# Exploring a minibinder for the sarcosine oxidase gamma subunit

The target was the gamma subunit of sarcosine oxidase from Pseudomonadota, or possibly one domain of it. Its binding site consisted mostly of strands and loops, with exposed prolines and aromatic rings alongside both acidic and basic side chains.

Target sequence: MLSSTNNTLEFNPVMQSPLHPFGLAAKQEKINDSKGAWVNEIPLLGYISLRGNSQNETFVNAVKSALNVALPTKPCSMIYTTWGSILWLSPDEWLIICKRDQRASLQQSLETGLTGIHSQVVDNSGGYTTVQLKGKNASDVLHHCTVYDLNMLQAGKVVGTTFGKLSLYLHQQDDGYSLVFRRSFADYIWRYLERSALPYGFGIAQLNDGQ

The starting minibinder, 73 residues long: HHHHDDRDDERDFERFRERLPRDPELYSLFRAFYRRYIRGGDDDGFLIEDLSDEELFRGFRMYKRWYWDNFRR

The two are predicted to dock like this:
């Protein structure tokens, strides 16, 4: 509880994902055949921005030791890990995506392992969100939003691309696509995605379907 | 081994410009290069489509040199 100013009785800060205003939890349903596009935000993941020289073996090896996986150094590459994923964003920049409760330990391992090495490690978990798009028409929806042949997008690749009038990072995940984008872009990207999906049916996919 | 003259750059640029909007990995790599090394910042709102033809051609020449130096030598 935080102290209040004018006319505030009690303040309980609530962590909200970028797409919280859309009320997605109340709208979610089990994926079914009545709709061709199934979408939801994966809220409140951890995002760590990593910068460093990929040609510096000391840097690359230190990251490998800290994360117990090798950085993807080829352009447009990514890897999945037991705790999340690592996306190549530019020649000296990666985005590390994890479950929120793991961000502090990953951040600490990187900071410790990179001590004395020219680099930058920033917990940027408030700056991004992730949306998953699935369903039989998922690729058809993306063709309305992007300008490229989705058949050329392969497993292990991530691309920074135009999405309407903004940009995002796109990669395949499971039986669909993962869209990773800046918090400030979230309202525009969601509305554009929803409009693009209308011809196919737009459903909000249940995040926890039970085991 | 490779000699780059202005005529080769112009022909290469014509092919590059045709491919750029259709090839997501090329678009992504070029945008990452341009944003990071030519603009010098972290402008995530930057779009290749906002470049003038002159800016795009100059960026392409720098990108081609950079790519050769880093991946093909």
């Amino acid at each position: 509880m935080l102290s209040s100013t004018n006319n505030t009785l009690e303040f309980n800060p609530v962590m909200q994902s970028p797409l919280h205003p859309f009320g997605l939890a109340a709208k979610q349903e089990k994926i079914n055949d009545s709709k061709g596009a199934w979408v939801n935000e994966i809220p409140l993941l951890g995002y760590i921005s990593l910068r460093g020289n990929s040609q510096n073996e000391t840097f690359v090896n230190a990251v490998k030791s800290a994360l117990n996986v090798a950085l993807p150094t080829k352009p447009c590459s990514m890897i999945y890990t037991t705790w999340g994923s690592i996306l190549w964003l530019s020649p000296d920049e990666w985005l590390i995506i994890c479950k929120r409760d793991q961000r502090a330990s990953l951040q600490q391992s990187l900071e410790t392992g990179l001590t004395g090495i020219h680099s930058q490690v920033v917990d940027n978990s408030g700056g991004y969100t992730t949306v998953q798009l699935k369903g039989k028409n998922a690729s058809d929806v993306l063709h309305h939003c992007t300008v490229y042949d989705l058949n050329m997008l392969q497993a292990g690749k991530v691309v920074g691309t135009t999405f309407g009038k903004l940009s995002l990072y796109l990669h395949q995940q499971d039986d669909g696509y993962s869209l990773v984008f800046r918090r400030s872009f979230a309202d525009y990207i969601w509305r554009y995605l929803e409009r693009s999906a209308l011809p196919y049916g737009f459903g909000i996919a249940q995040l926890n379907d039970g085991q | 081994h490779h000699h780059h003259d202005d005529r080769d750059d112009e022909r290469d640029f014509e092919r590059f410009r045709e491919r750029l909007p259709r090839d997501p990995e090329l678009y992504s790599l070029f945008r990452a290069f341009y944003r990071r090394y030519i603009r010098g910042g972290d402008d995530d709102g930057f779009l290749i489509e906002d470049l003038s033809d002159e800016e795009l051609f100059r960026g392409f020449r720098m990108y081609k040199r950079w790519y050769w130096d880093n991946f093909r030598r």

The binder began with its second helix lying across the site, joined by the following loop and part of helix 3. All structures and effects on binding here were computed from a model's assessment of the interface, not measured.

## Design 1: L47->M

With L47->M in the binder, predicted binding worsened. This loop leucine had rested against target K165, whereas methionine met target T162 instead. A branched side chain may have fitted the spot better than a flexible, linear one. The starting design remained the running best.

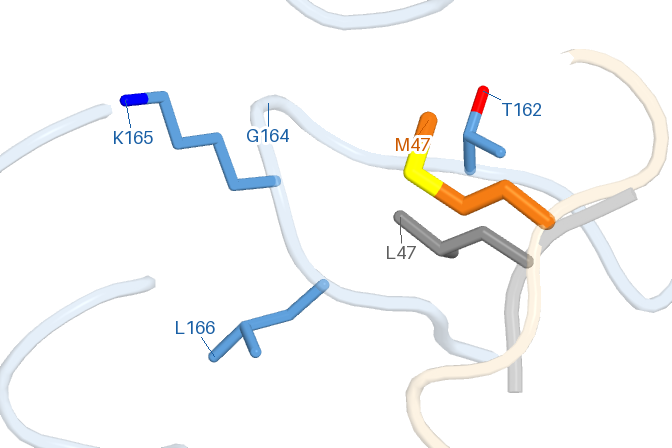
L47->M, with the old side chain in gray, the new one in orange, and target T162, G164, K165 and L166 in blue. Here and below, any dashes link polar atoms that lie close in one sampled model; a bond that most other predictions lack is treated as absent in the text.

## Design 2: P24->M

The design carrying P24->M roughly matched the running best in the predictions. In helix 2, proline and methionine both lay against target Y148 and V159. The longer side chain apparently gained little from this hydrophobic patch, and proline stayed.

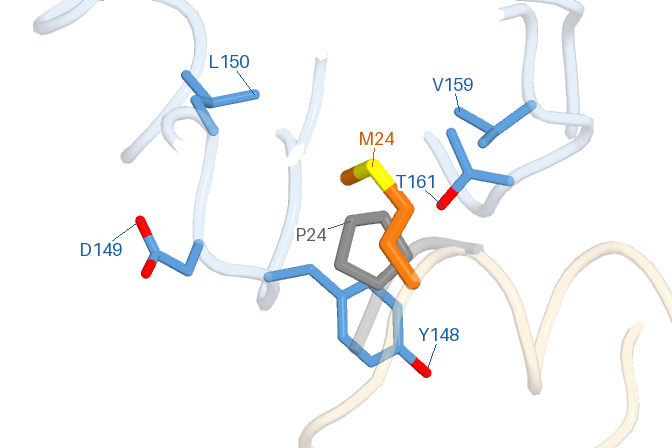
P24->M beside target Y148, D149, L150, V159 and T161.

## Design 3: R36->H

Predicted affinity after R36->H stood about level with that of the running best. The helix 2 arginine had formed a salt bridge with target D92 while sitting near the positive target R51. Histidine hydrogen-bonded to D92 and touched target P91. Relief from repulsion may have offset the lost salt bridge. The change was not kept.

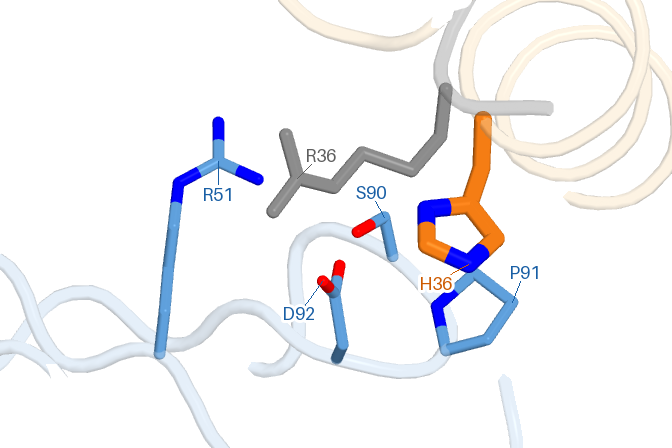
R36->H among target R51, S90, P91 and D92.

## Design 4: E49->Q

The E49->Q mutant was predicted to preserve binding. The loop glutamate had only grazed target T162, while glutamine hydrogen-bonded to it, and a backbone hydrogen bond appeared between binder R22 and target D149. These additions brought no clear benefit, perhaps because polar groups must give up bonds to water to pair with each other. Glutamate stayed.

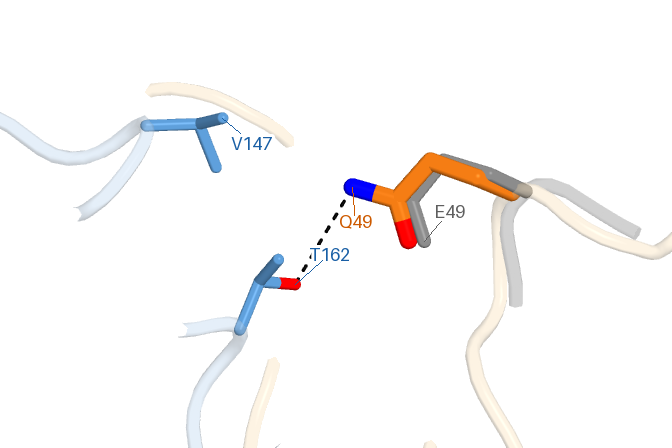
E49->Q near target V147 and T162.

## Design 5: Y27->R

The computed verdict on Y27->R was improved binding. The helix 2 tyrosine had leaned on target T161, and arginine lay against target Y148 instead. Binder E49 also settled onto target T162 with a hydrogen bond.

Arginine's long chain and flat, charged tip can both suit an aromatic neighbor, though the gain could also have come from removing tyrosine or from the loop's adjustment. This design became the running best.

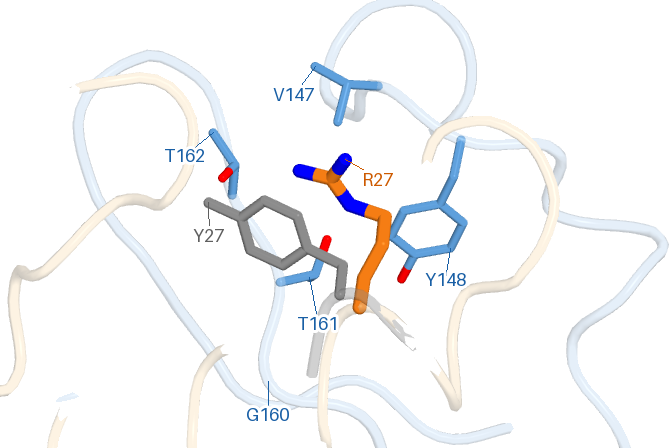
Y27->R with target V147, Y148, G160, T161 and T162.

## Design 6: L47->H

L47->H was predicted to underperform the running best by a wide margin. The loop leucine by now touched target T162, K165 and L166, and histidine lost the L166 contact. Farther away, binder S28 lost its hydrogen bond to the backbone of target G160.

A polar ring was probably a poor substitute in this greasy contact. Since methionine had also fallen short, shape seemed to matter along with hydrophobicity. Leucine was retained.

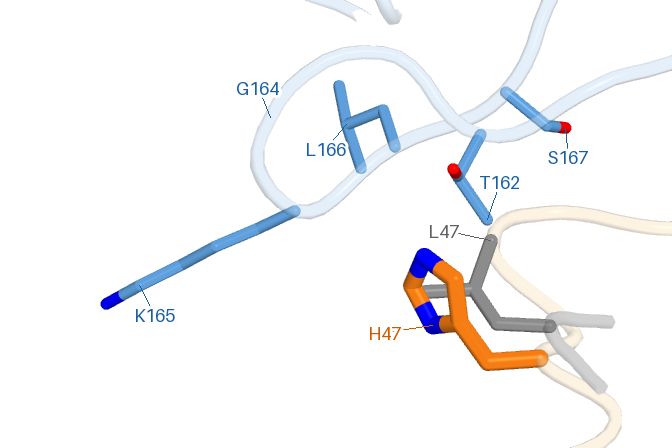
L47->H alongside target T162, K165, L166 and S167.

## Design 7: G41->L

Modelled affinity after G41->L fell far below that of the running best. This loop glycine had made no consistent contact with the target, and the leucine variant could not be placed reliably, so contacts did not explain the result. Glycine may have allowed a backbone turn or a close approach that leucine could not. The change was dropped.

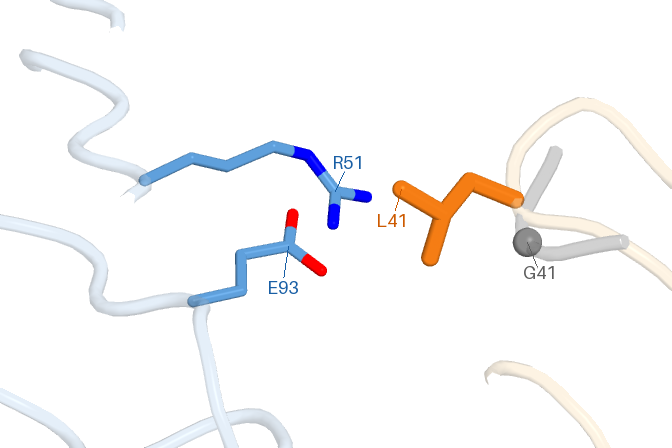
G41->L, with the variant laid onto the earlier design's pose near target R51 and E93.

## Design 8: Y37->I

The Y37->I mutant showed enhanced binding in the predictions. Tyrosine in helix 2 had rested on target P91, while isoleucine had no lasting target contact. Its neighbors adjusted: binder R35 gained a hydrogen bond to target S90, and binder R36 traded close packing with target D92 for target R51 and S90.

Removing the bulky ring may have let this stretch of helix seat itself better. The change joined Y27->R in the running best.

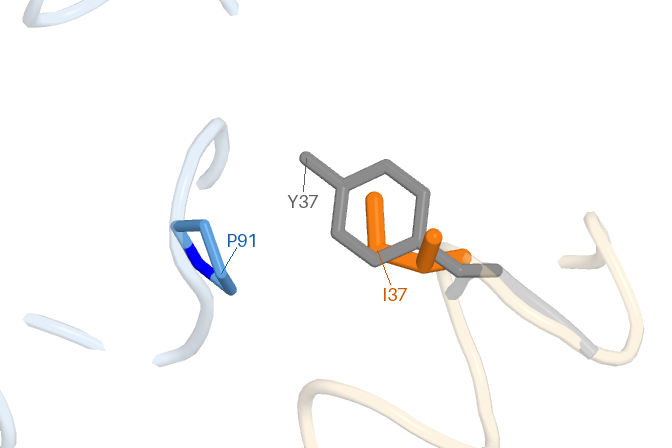
Y37->I next to target P91.

## Design 9: A32->G

With A32->G in the binder, computed binding improved. The helix 2 alanine had sat against target W88 and S90, whereas glycine only brushed target L89, S90 and P91. Around it, binder R31 gained a hydrogen bond to target Y169, binder R36 closed on target D92 again, and binder I37 reached target P91.

Glycine usually costs a helix some stability, but losing the methyl group may have allowed a closer fit here. The change was carried forward.

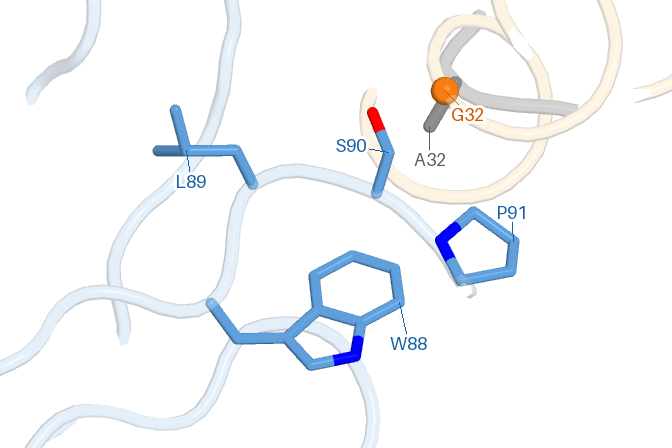
A32->G facing target W88, L89, S90 and P91.

## Design 10: R35->K

Set against the running best, R35->K was predicted to bind less well. Lysine kept this helix 2 position's salt bridge with target E93 and avoided the nearby positive charge of target R51. However, it hydrogen-bonded to target Y169 in place of S90, and binder I37 lost touch with target P91. Positive charge alone seemed insufficient, with arginine's reach and forked tip probably contributing. Arginine stayed.

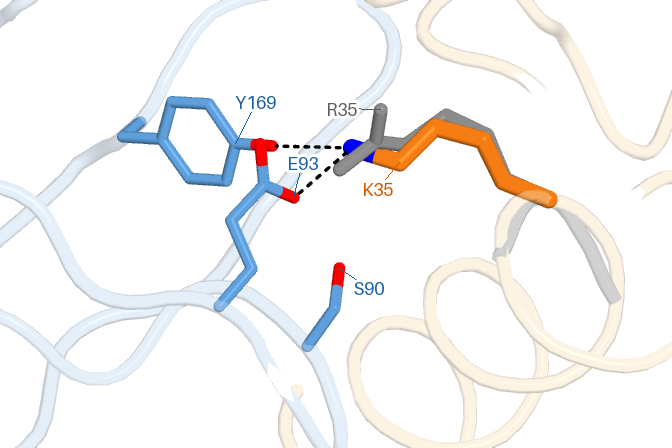
R35->K with target S90, E93 and Y169.

## Design 11: L29->A

Expected affinity after L29->A was about equal to that of the running best. The helix 2 leucine had nestled against target P75 and W88, which alanine scarcely reached. New contacts may have compensated: the backbone of binder G32 hydrogen-bonded to target S90, binder F33 met target P91, and binder N70 hydrogen-bonded to target Q55. The change was not adopted.

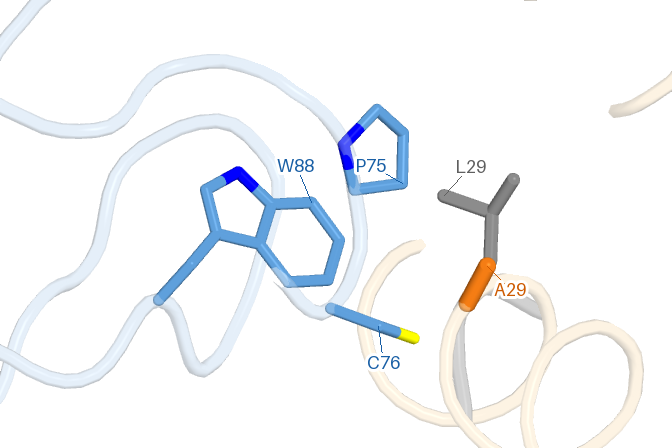
L29->A near target P75, C76 and W88.

## Design 12: F46->Y

In the F46->Y mutant, predicted binding was greatly diminished. The loop phenylalanine had only skimmed target S167, and tyrosine found no consistent partner. Yet the binder shifted on the target, with binder P24, E25 and S28 losing their packing against target M152, K157 and V159, respectively.

Such a large effect from an added hydroxyl suggested that phenylalanine helped shape the binder's own loop, something its target contacts could not confirm. The change was discarded.

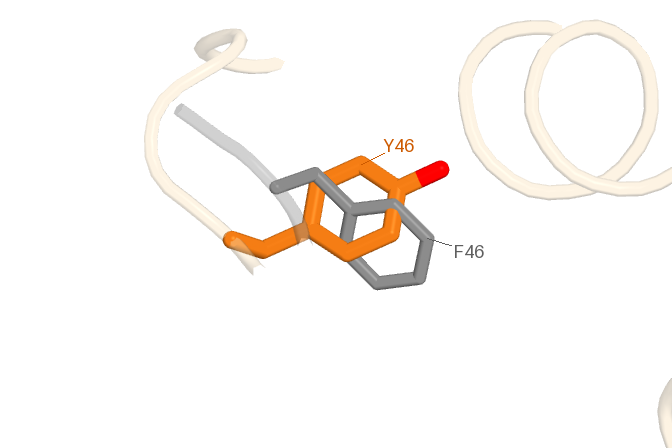
F46->Y, with the old binder laid onto the new pose and no target residue close enough to draw.

## Design 13: E10->R

Predicted binding held steady with E10->R. Neither side chain at this helix 1 position made sustained contact with the target, which probably explained why even a charge reversal mattered little. The running best kept its glutamate.

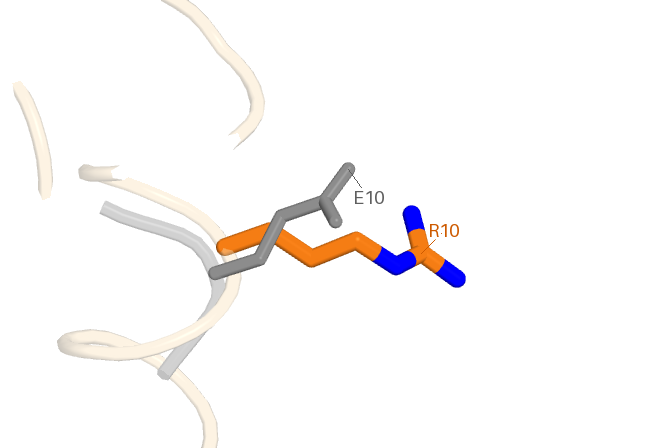
E10->R, with no target residue near enough to be shown.

## Design 14: R27->L

R27->L performed on a par with the running best in the model. Leucine maintained this helix 2 position's contact with target Y148 and added target T161. Meanwhile, binder E49 gained a hydrogen bond to Y148, and binder P24 lost contact with that ring.

The earlier gain from replacing tyrosine therefore seemed not to require a positive charge. Arginine and leucine both reached Y148, which may have been what counted. Arginine remained in place.

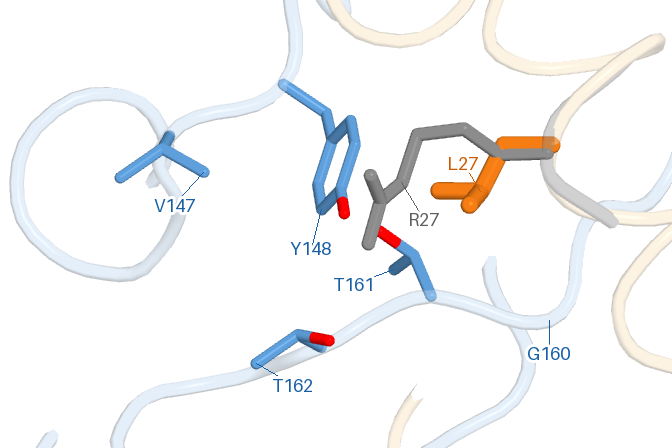
R27->L beside target V147, Y148, G160, T161 and T162.

## Design 15: S28->F

Computed affinity after S28->F stood far below that of the running best. The small helix 2 serine had fitted against target V159 and G160, hydrogen-bonding to the G160 backbone. Phenylalanine also reached target C76, W88, L89 and Y169, but could not make that bond. Binder P24 came away from target M152 and V159, and binder R31 lost its hydrogen bond to Y169.

Despite touching more of the target, the ring probably acted as a wedge under the helix. Serine was kept.

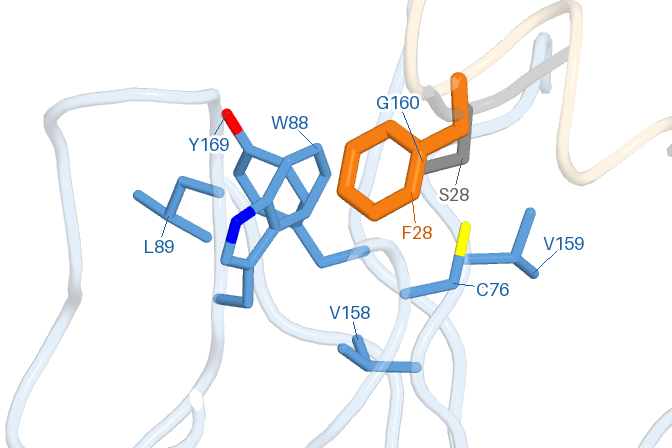
S28->F among target C76, W88, L89, V159, G160 and Y169.

## Design 16: F46->D

The F46->D mutant was predicted to bind much more weakly. Where the loop phenylalanine had lightly touched target S167, aspartate formed a salt bridge with target R182. The binder moved, however, and its P24 lost target M152 while its E25 left target C76 and K157 for P75. An attractive charge pair apparently could not make up for the displaced helix, and the change was set aside.

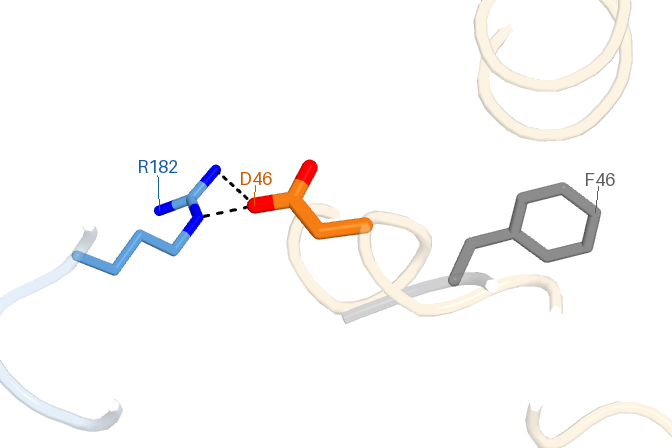
F46->D with target R182.

## Design 17: F46->N

The modelled verdict on F46->N was worse binding. Asparagine engaged the target more than the loop phenylalanine had, hydrogen-bonding to the backbone of target K165 and S167 and to the S167 side chain, and touching target L166 and F185. Again the binder shifted, separating its P24 from target M152 and its E25 from target C76 and K157.

Every replacement tried here was more polar than phenylalanine and moved the binder, consistent with a structural role for the nonpolar ring. Phenylalanine stayed.

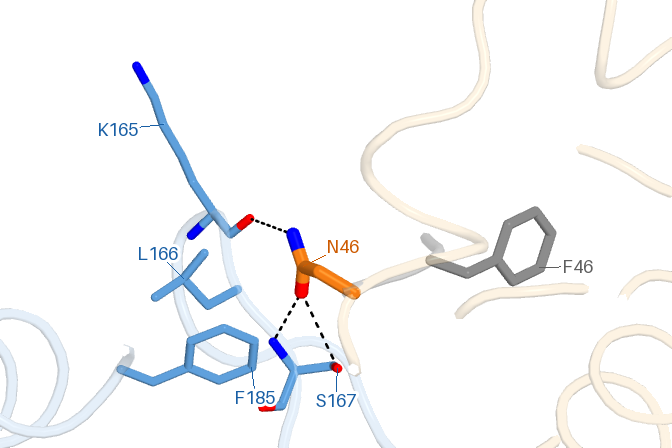
F46->N near target K165, L166, S167 and F185.

## The overall best: Y27->R, Y37->I and A32->G

Design 9, which combined these three helix 2 changes, was the best overall. It was predicted to bind far better than the starting design, and its interface was modelled with confidence.

Final sequence: HHHHDDRDDERDFERFRERLPRDPELRSLFRGFYRRIIRGGDDDGFLIEDLSDEELFRGFRMYKRWYWDNFRR

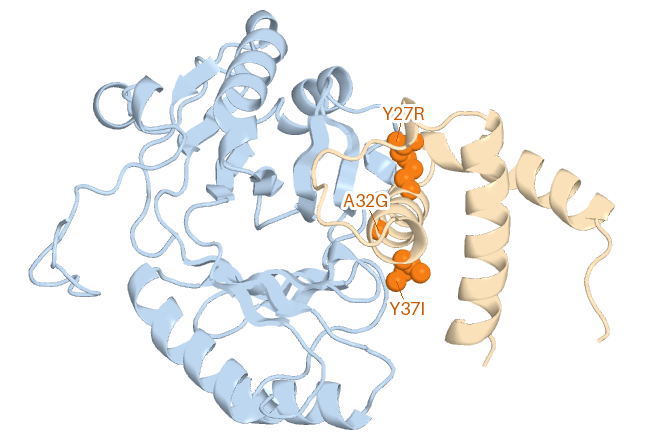
The whole final complex, with the target in pale blue, the binder in pale orange, and the changes Y27->R, A32->G and Y37->I as orange spheres.

## What this target wants from a binder

The predictions favored a helix with small side chains where it seemed to approach the target most closely: serine at binder position 28, bonding to the backbone of target G160, and glycine at 32. Isoleucine was preferred to tyrosine at 37. At 27, arginine or leucine served against target Y148.

On the polar side of the site, they favored arginine over lysine at binder position 35, facing target S90 and E93. The best model also joined binder R31 to target S167 and Y169, and paired binder E25, D42 and D44 with target K157, R51 and R182, respectively. Binder W66 and F71 rested on target P91 and P75. Apart from 35, these positions were never varied, so their individual worth remained unknown. Binder positions 10, 24, 29, 36 and 49 each tolerated the replacement tried.

In the binder's loop, the predictions favored keeping glycine at 41, phenylalanine at 46 and leucine at 47. They argued against bulk at 28 or 41, polar groups at 46, and methionine or histidine at 47, even when a replacement offered new contacts with the target.